Q: How does an antibody grip a helical surface where methionines and aromatic rings lie among charged side chains? It has to cover the greasy parts without stranding the charges.

The target is cell division protein ZapA from Euryarchaeota: MILTEFEKMVYDGLMKCENLEDCKTIVKESINMLNEFKDDENSKPYYLMTLSNLSTMLQMMSHSLSVEQFKEELNKVVEF

The starting antibody Fv is: VH: QITLKESGPTLVKPTQTLTLTCTVSGFSLTKYSVHWIRQPPGKALEWLGVIYPYGNENYNAAFMSRLTITKDNSKNQVVLTMNNMDPVDTATYYCARGSPQHFVFGYWGQGTLVTVSS VL: DIQMTQSPSSLSASVGDRVTITCKASQDIITLVAWYQQKPGKAPKLLIYDASILQTGVPDRFSGSGYGTDFTFTISSLQPEDIATYFCQQGNGLPLTFGQGTKLEIK

Backbone model:
Amino acid sequence: MILTEFEKMVYDGLMKCENLEDCKTIVKESINMLNEFKDDENSKPYYLMTLSNLSTMLQMMSHSLSVEQFKEELNKVVEF
Amino acid sequence: QITLKESGPTLVKPTQTLTLTCTVSGFSLTKYSVHWIRQPPGKALEWLGVIYPYGNENYNAAFMSRLTITKDNSKNQVVLTMNNMDPVDTATYYCARGSPQHFVFGYWGQGTLVTVSS
Amino acid sequence: DIQMTQSPSSLSASVGDRVTITCKASQDIITLVAWYQQKPGKAPKLLIYDASILQTGVPDRFSGSGYGTDFTFTISSLQPEDIATYFCQQGNGLPLTFGQGTKLEIK
């Protein structure tokens, strides 16, 4: 998964989290923020892709036992 | 109209700390990232780092031991601090607004030349 | 870090000529390349992003193409106001990295 700037912001925030609840909060707040860009002229395809990637992160958290496990699984799919 | 403007000292002595302020207008720092990029005379641009809307940062590893980027959303200001300046750090320093979908820079400040010399 | 190798380093051409500049990335960056124009003493101006998408307000004589590691920037018919340095930028990963530039002159 190659990250846009918005997604990189979210990823960088997630790497600083100490527990899954904070991670969930960051992703949910990011979904709300993403809506502020859906009216941008270039945003429609990237809005849907970004929303899908953020939803996948929430799904990964729901299957993780710890924040450490979540970060490890996320880093298996993220490309830098 | 979207604008960014760098301000701060133009002459710094070796070992001193550089502080530059980017003042922005026409967009909110709670919605857009600001990047710092420098250009040594006659050389390629070098990306220094970014401060995101959330206030978290990412730094180029080559500079991160002496680089800090902070912001004040209410003052529309982003501040670059770079410790232990050296003559090789002589460059024009730019701030630029990021784009959420791409790592590209459609809006730049005019730049400020910082000379590091004894 | 991803290196961007740009060629040629300088280029002299006549008004009306077709000008081509290339960048090679040290690894696959898909289409995540941007092209900038920089005139002396001024900040860079974004011309093209995502390899081929023209920035708003940029004349259509400017174009870009490429995928993977090899990218091309073209001016279809050189104008006098196009005298500048041109450079590419990869947007695939941090740190963001830039080509060294191509200085374009009118002969």

A: Every structure and binding effect here comes from a model, with no experiment behind it. Numbering is sequential along each chain. HC and LC mark the antibody's heavy and light chains, and unmarked residues are ZapA's. Each design modifies the template, the best so far.

Q: HC Tyr52 and HC Asn58 hydrogen-bond to Asp12, LC Ile30 touches Ile2, and LC Asp50 hydrogen-bonds to Tyr46. Is combining HC p.Tyr52Ile, HC p.Asn58Asp, LC p.Ile30Phe and LC p.Asp50Val neutral for binding?

A: No, it's predicted to be detrimental, with no reliable pose. Placing an acid beside Asp12 may contribute, but the four effects can't be separated.

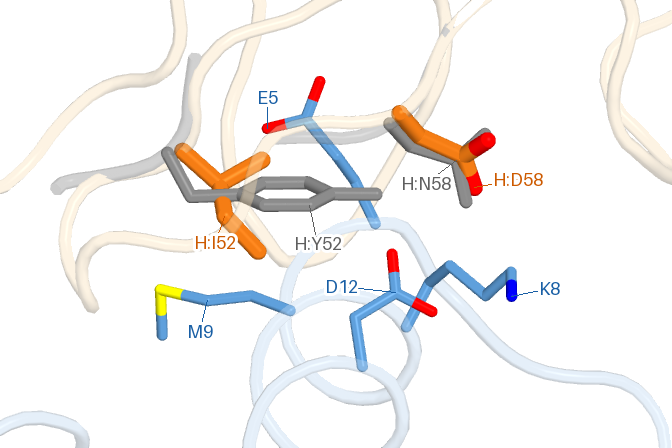
HC p.Tyr52Ile and HC p.Asn58Asp overlaid on the template's pose near Met9 and Asp12, with old side chains gray, new ones orange and ZapA blue. Only one of the repeated predictions is pictured each time, with dashes for its possible hydrogen bonds; the text counts only contacts that most of the models share.

Q: HC Pro100 rests against Phe6 and Phe37, and its backbone hydrogen-bonds to those of Glu5 and Phe6. How's binding affected by HC p.Pro100Asp?

A: Very negatively, the model predicts. The pose is uncertain, but a carboxylate probably suits that aromatic patch poorly.

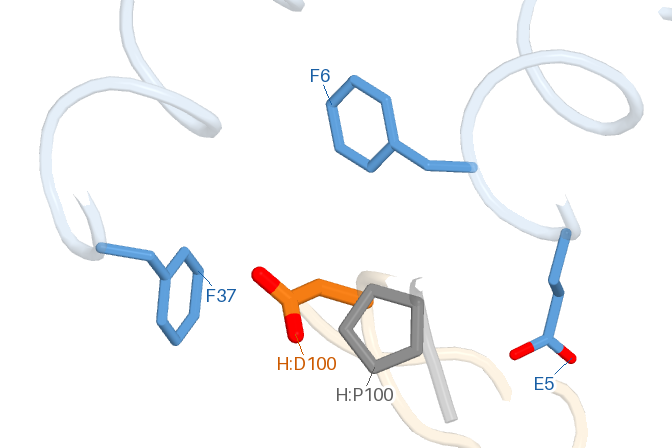
HC p.Pro100Asp beside Glu5, Phe6 and Phe37.

Q: HC His102 packs against Tyr46 and hydrogen-bonds to it. Would HC p.His102Leu help or hurt the interaction?

A: It's expected to hurt badly. No dependable pose emerges; perhaps leucine can't replace a flat, polar ring against tyrosine.

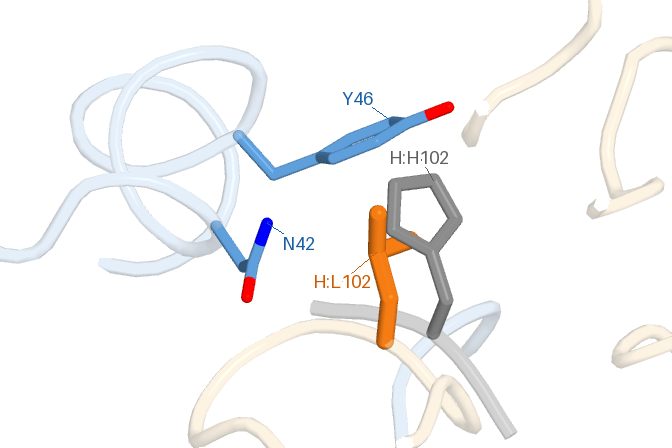
HC p.His102Leu beside Asn42 and Tyr46.

Q: Is HC p.Pro100Gly, removing the ring that meets Phe6 and Phe37, neutral?

A: No, modelled binding worsens and the placement is unclear. Glycine presumably sacrifices packing and loosens a backbone that proline holds ready for hydrogen bonding.

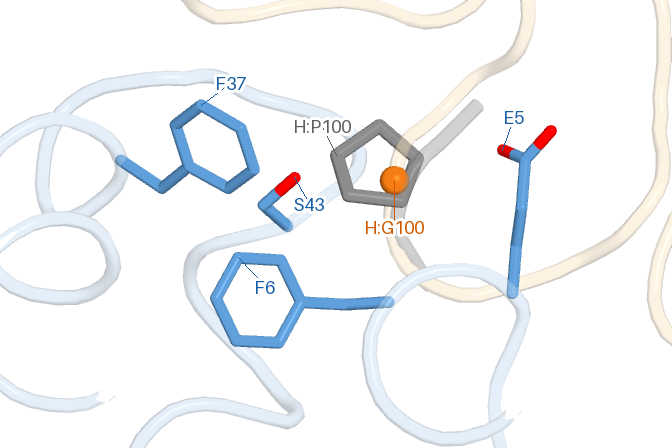
HC p.Pro100Gly near Glu5, Phe6 and Phe37.

Q: HC Phe103 lies against Glu5 and Lys8. What does HC p.Phe103Thr do to binding?

A: Predicted binding falls sharply, leaving no trustworthy pose. Charged side chains have hydrocarbon stems, which a broad ring probably covers better than threonine.

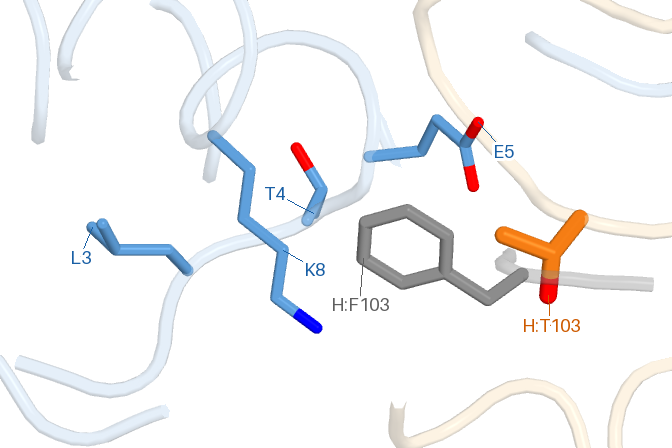
HC p.Phe103Thr near Thr4, Glu5 and Lys8.

Q: Would HC p.Phe103Ser, at that same contact, help or hurt?

A: Hurt, by prediction. The geometry is again unresolved, though both small replacements suggest the ring's bulk matters.

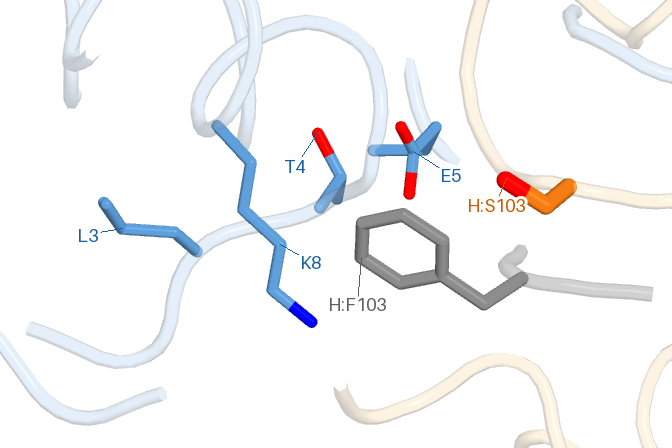
HC p.Phe103Ser near Thr4, Glu5 and Lys8.

Q: HC Asn56 hydrogen-bonds to Met9's backbone. Is HC p.Asn56His a neutral change?

A: No, it's computed to be detrimental. Without a firm pose, one can only infer that the larger ring fits that bond poorly.

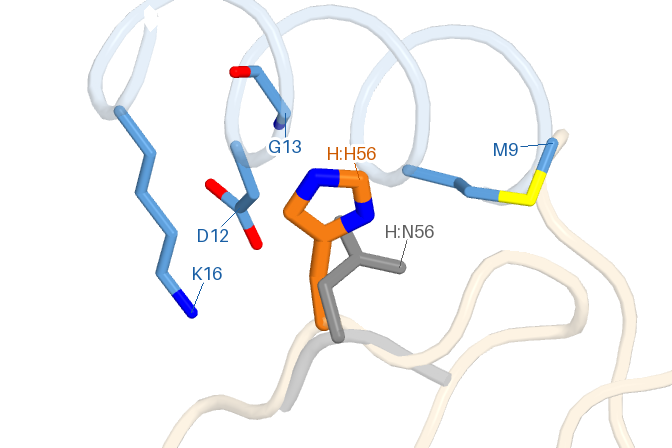
HC p.Asn56His overlaid on the template's pose near Met9, Asp12 and Gly13.

Q: How's binding affected by HC p.Asn58Gly, at the amide that bonds to Asp12?

A: Very negatively in the model, which can't place the antibody confidently. Losing the hydrogen bond and loosening the loop are both plausible causes.

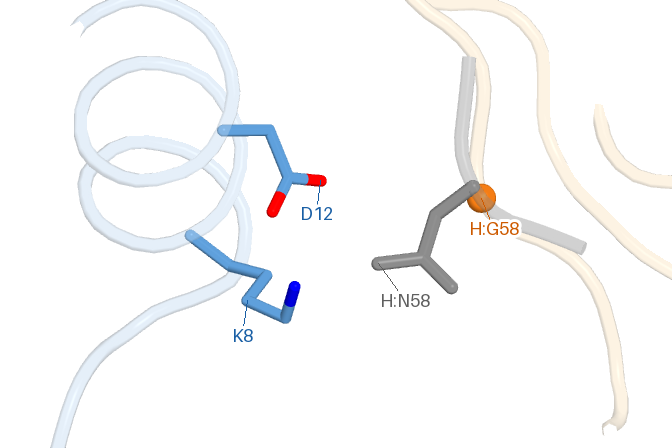
HC p.Asn58Gly beside Lys8 and Asp12.

Q: On HC, Tyr32 touches Phe37, Pro53 meets Met9 and Met33, Asn56 bonds to Met9, and Ser99 grazes Glu5. Would HC p.Tyr32Lys, p.Pro53Val, p.Asn56Lys and p.Ser99Gln together help or hurt?

A: They're predicted to hurt greatly, with no settled pose. Lysines near greasy surfaces may be costly, but no single substitution can be blamed.

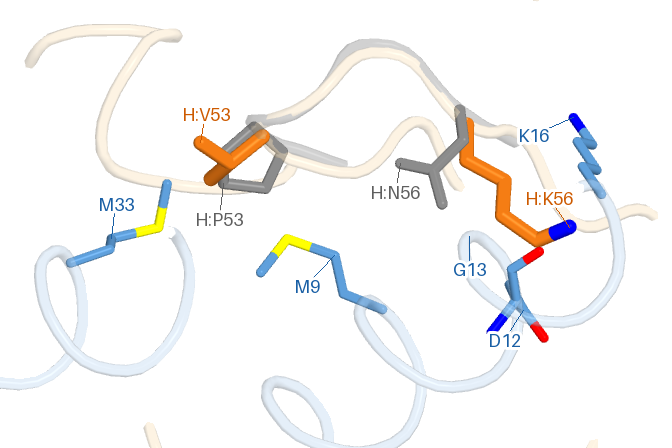
HC p.Pro53Val and HC p.Asn56Lys overlaid on the template's pose near Met9, Lys16 and Met33.

Q: Is HC p.Ser99Lys alone neutral, given serine's slight contact with Glu5?

A: No, computed binding is far worse and the pose unreliable. The contacts don't explain this, since lysine might have attracted Glu5. The starting design remains the template.

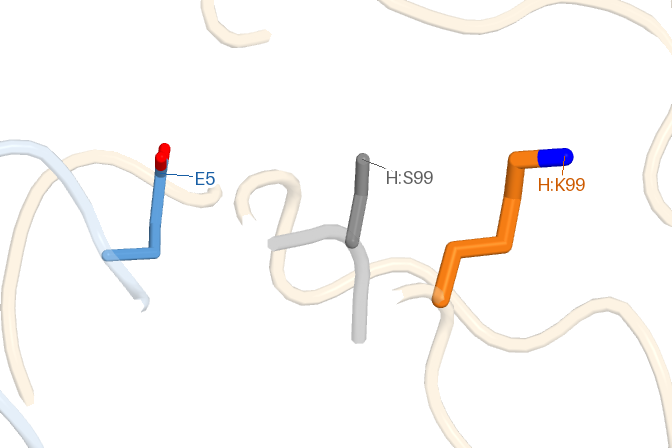
HC p.Ser99Lys beside Glu5.

Q: HC Gln101 sits against Ser43 and Tyr46. How does binding respond to HC p.Gln101Phe?

A: Positively, the model predicts, and this becomes the template. Phenylalanine keeps both contacts and adds Leu34, Phe37 and Tyr47, probably burying more hydrophobic surface. HC His102 loses its hydrogen bond to Tyr46, so that bond appears dispensable.

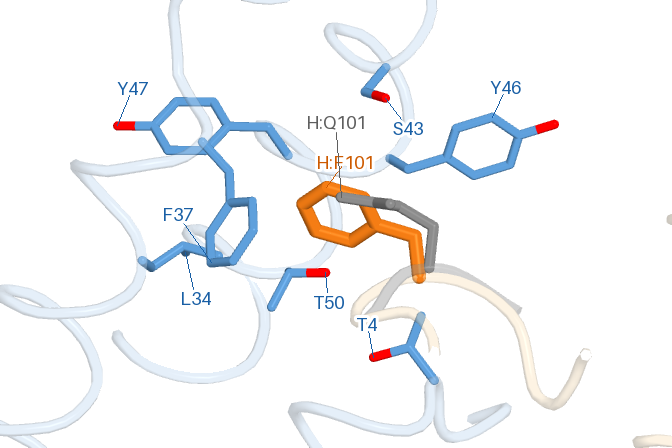
HC p.Gln101Phe among Leu34, Phe37, Ser43, Tyr46 and Tyr47.

Q: HC Tyr54 touches Met9, Glu29, Ser30 and Met33, hydrogen-bonding to Ser30's side chain and backbone. Would HC p.Tyr54Val help or hurt?

A: Neither, really, by prediction, so the template stays. Valine keeps only the methionine contacts, and HC Pro53 loses Met33. Tyrosine's hydrogen bonds may add little because water can satisfy the same groups.

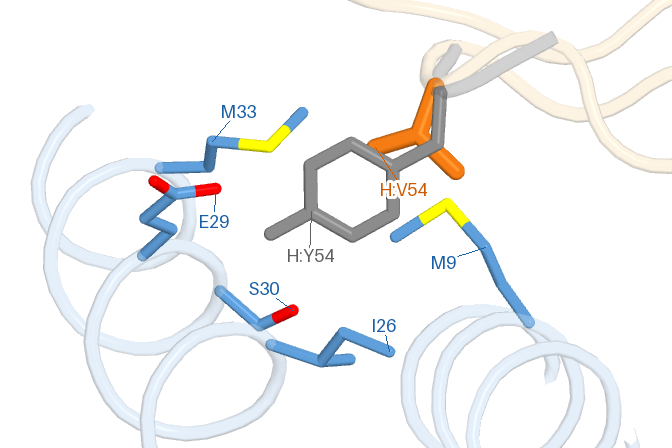
HC p.Tyr54Val near Met9, Ser30 and Met33.

Q: Is HC p.Tyr54Leu, replacing that same tyrosine, neutral?

A: No, it's predicted to be strongly beneficial, and it joins the template. Leucine touches Met9 and Met33, and HC Pro53 again loses Met33. Those contacts don't distinguish it from valine, but its longer reach may fit the methionines more snugly.

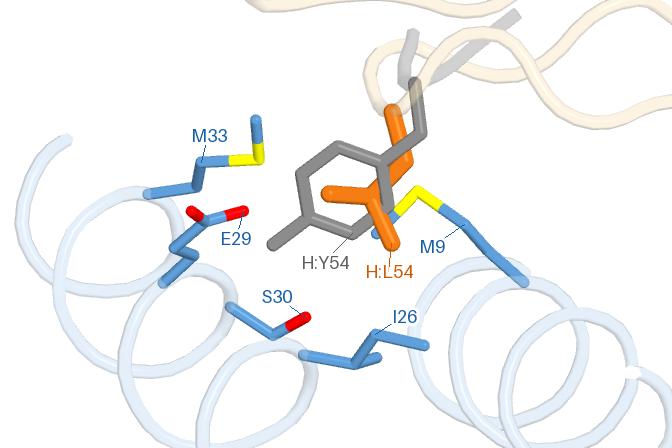
HC p.Tyr54Leu near Met9, Ser30 and Met33.

Q: HC Tyr32 meets Phe37, and HC Tyr52 meets Met9 and Asp12. LC Leu32 and LC Asp50 just brush Ile2 and Tyr46, respectively. How's binding affected by HC p.Tyr32Phe, HC p.Tyr52Gly, LC p.Leu32Tyr and LC p.Asp50Asn together?

A: Very negatively in the prediction, with no credible pose. Stripping HC Tyr52's ring and hydrogen bond is a plausible cause, though it isn't isolated.

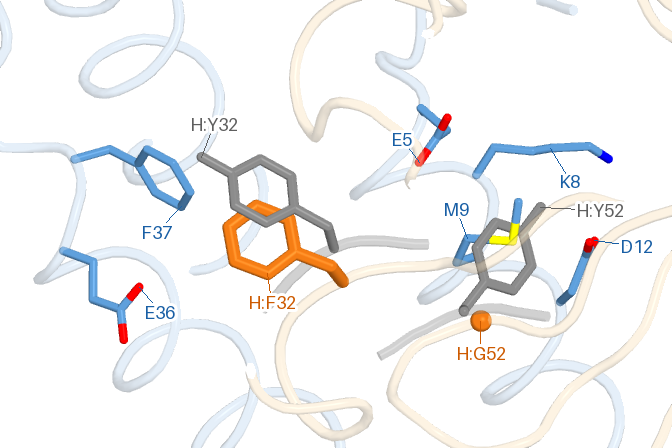
HC p.Tyr52Gly and HC p.Tyr32Phe near Met9, Asp12 and Phe37.

Q: Take those two HC tyrosines again, plus HC Ser99 by Glu5 and HC Pro100 against Phe6 and Phe37. Would HC p.Tyr32Phe, p.Tyr52Phe, p.Ser99Asn and p.Pro100Gln help or hurt?

A: They're expected to hurt severely. HC positions 32, 99 and 100 keep their contacts, but HC Phe52 touches Glu5 and Met9 without bonding to Asp12. HC Glu57 loses its salt bridge to Lys16, and HC Lys31 leaves Phe37. The polar losses may matter, though the blame can't be divided.

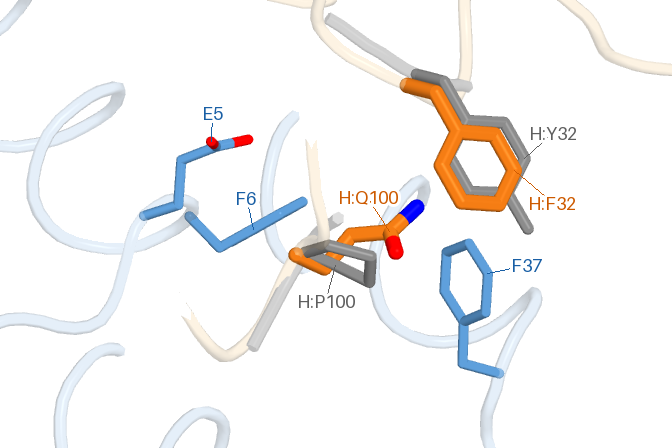
HC p.Pro100Gln and HC p.Tyr32Phe near Glu5, Phe6 and Phe37.

Q: HC Ser99 skims Glu5, while HC Phe101 contacts Leu34, Phe37, Ser43, Tyr46 and Tyr47. LC Ile30 rests on Ile2, which LC Asn92 scarcely reaches. Is combining HC p.Ser99Glu, HC p.Phe101Tyr, LC p.Ile30Ser and LC p.Asn92Tyr neutral?

A: No, predicted binding improves, and all four carry forward. LC Tyr92 packs against Ile2 and Phe80 and hydrogen-bonds to Phe80's backbone, while HC Lys31 gains a bond to Glu36's backbone. HC Tyr101 gives up Leu34 and Phe37, LC Ser30 only grazes Ile2, and HC Glu99 hardly touches Glu5. The new contacts may outweigh the losses, but no substitution earns credit alone.

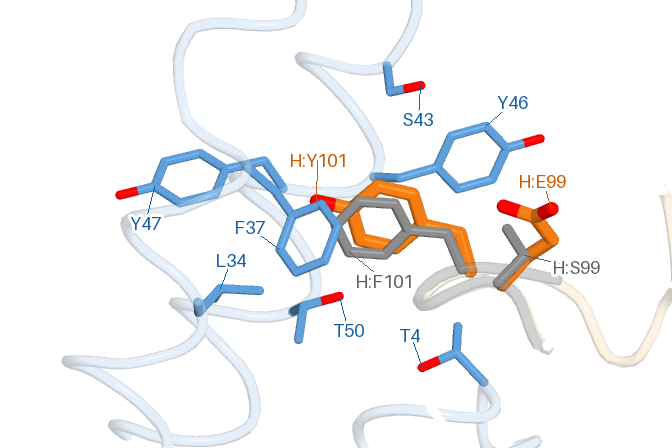
HC p.Phe101Tyr and HC p.Ser99Glu with Phe37, Ser43, Tyr46 and Tyr47.

Q: Which design comes out best?

A: The one carrying HC p.Tyr54Leu, p.Ser99Glu and p.Gln101Tyr with LC p.Ile30Ser and p.Asn92Tyr. Its predicted binding is far better than the start's, and its interface is confidently modelled.

Its sequence is: VH: QITLKESGPTLVKPTQTLTLTCTVSGFSLTKYSVHWIRQPPGKALEWLGVIYPLGNENYNAAFMSRLTITKDNSKNQVVLTMNNMDPVDTATYYCARGEPYHFVFGYWGQGTLVTVSS VL: DIQMTQSPSSLSASVGDRVTITCKASQDISTLVAWYQQKPGKAPKLLIYDASILQTGVPDRFSGSGYGTDFTFTISSLQPEDIATYFCQQGYGLPLTFGQGTKLEIK

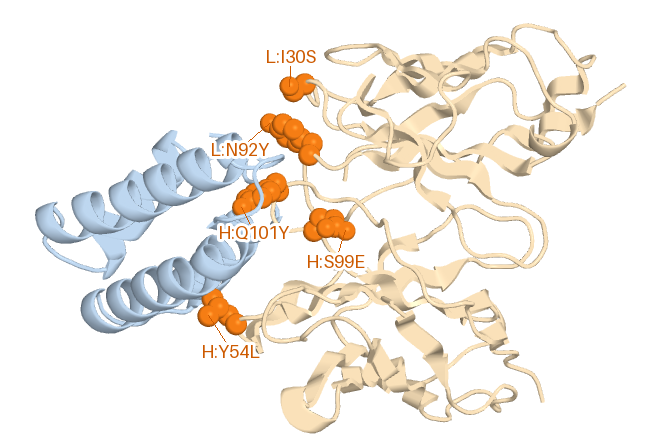
The whole complex, with ZapA pale blue, the antibody pale orange and side chains that differ from the start as orange spheres.

Q: What does ZapA want from a binder?

A: The predictions favor leucine at HC 54 against Met9 and Met33, and an aromatic ring at HC 101 by Tyr46 and Tyr47. They favor keeping HC Pro100 against Phe6 and Phe37, HC His102 on Tyr46, and HC Phe103 across Glu5 and Lys8. LC Tyr92 extends the interface to Phe80, though its support comes only from a combination.

The favored design also gives ZapA's polar groups partners: HC Ser33 and HC His35 for Glu5, HC Tyr52 and HC Asn58 for Asp12, HC Glu57 for Lys16, and HC Asn56 for Met9's backbone. On HC, the predictions argue against histidine at 56, glycine at 58 or 100, lysine at 99, aspartate at 100, leucine at 102 and small polar side chains at 103.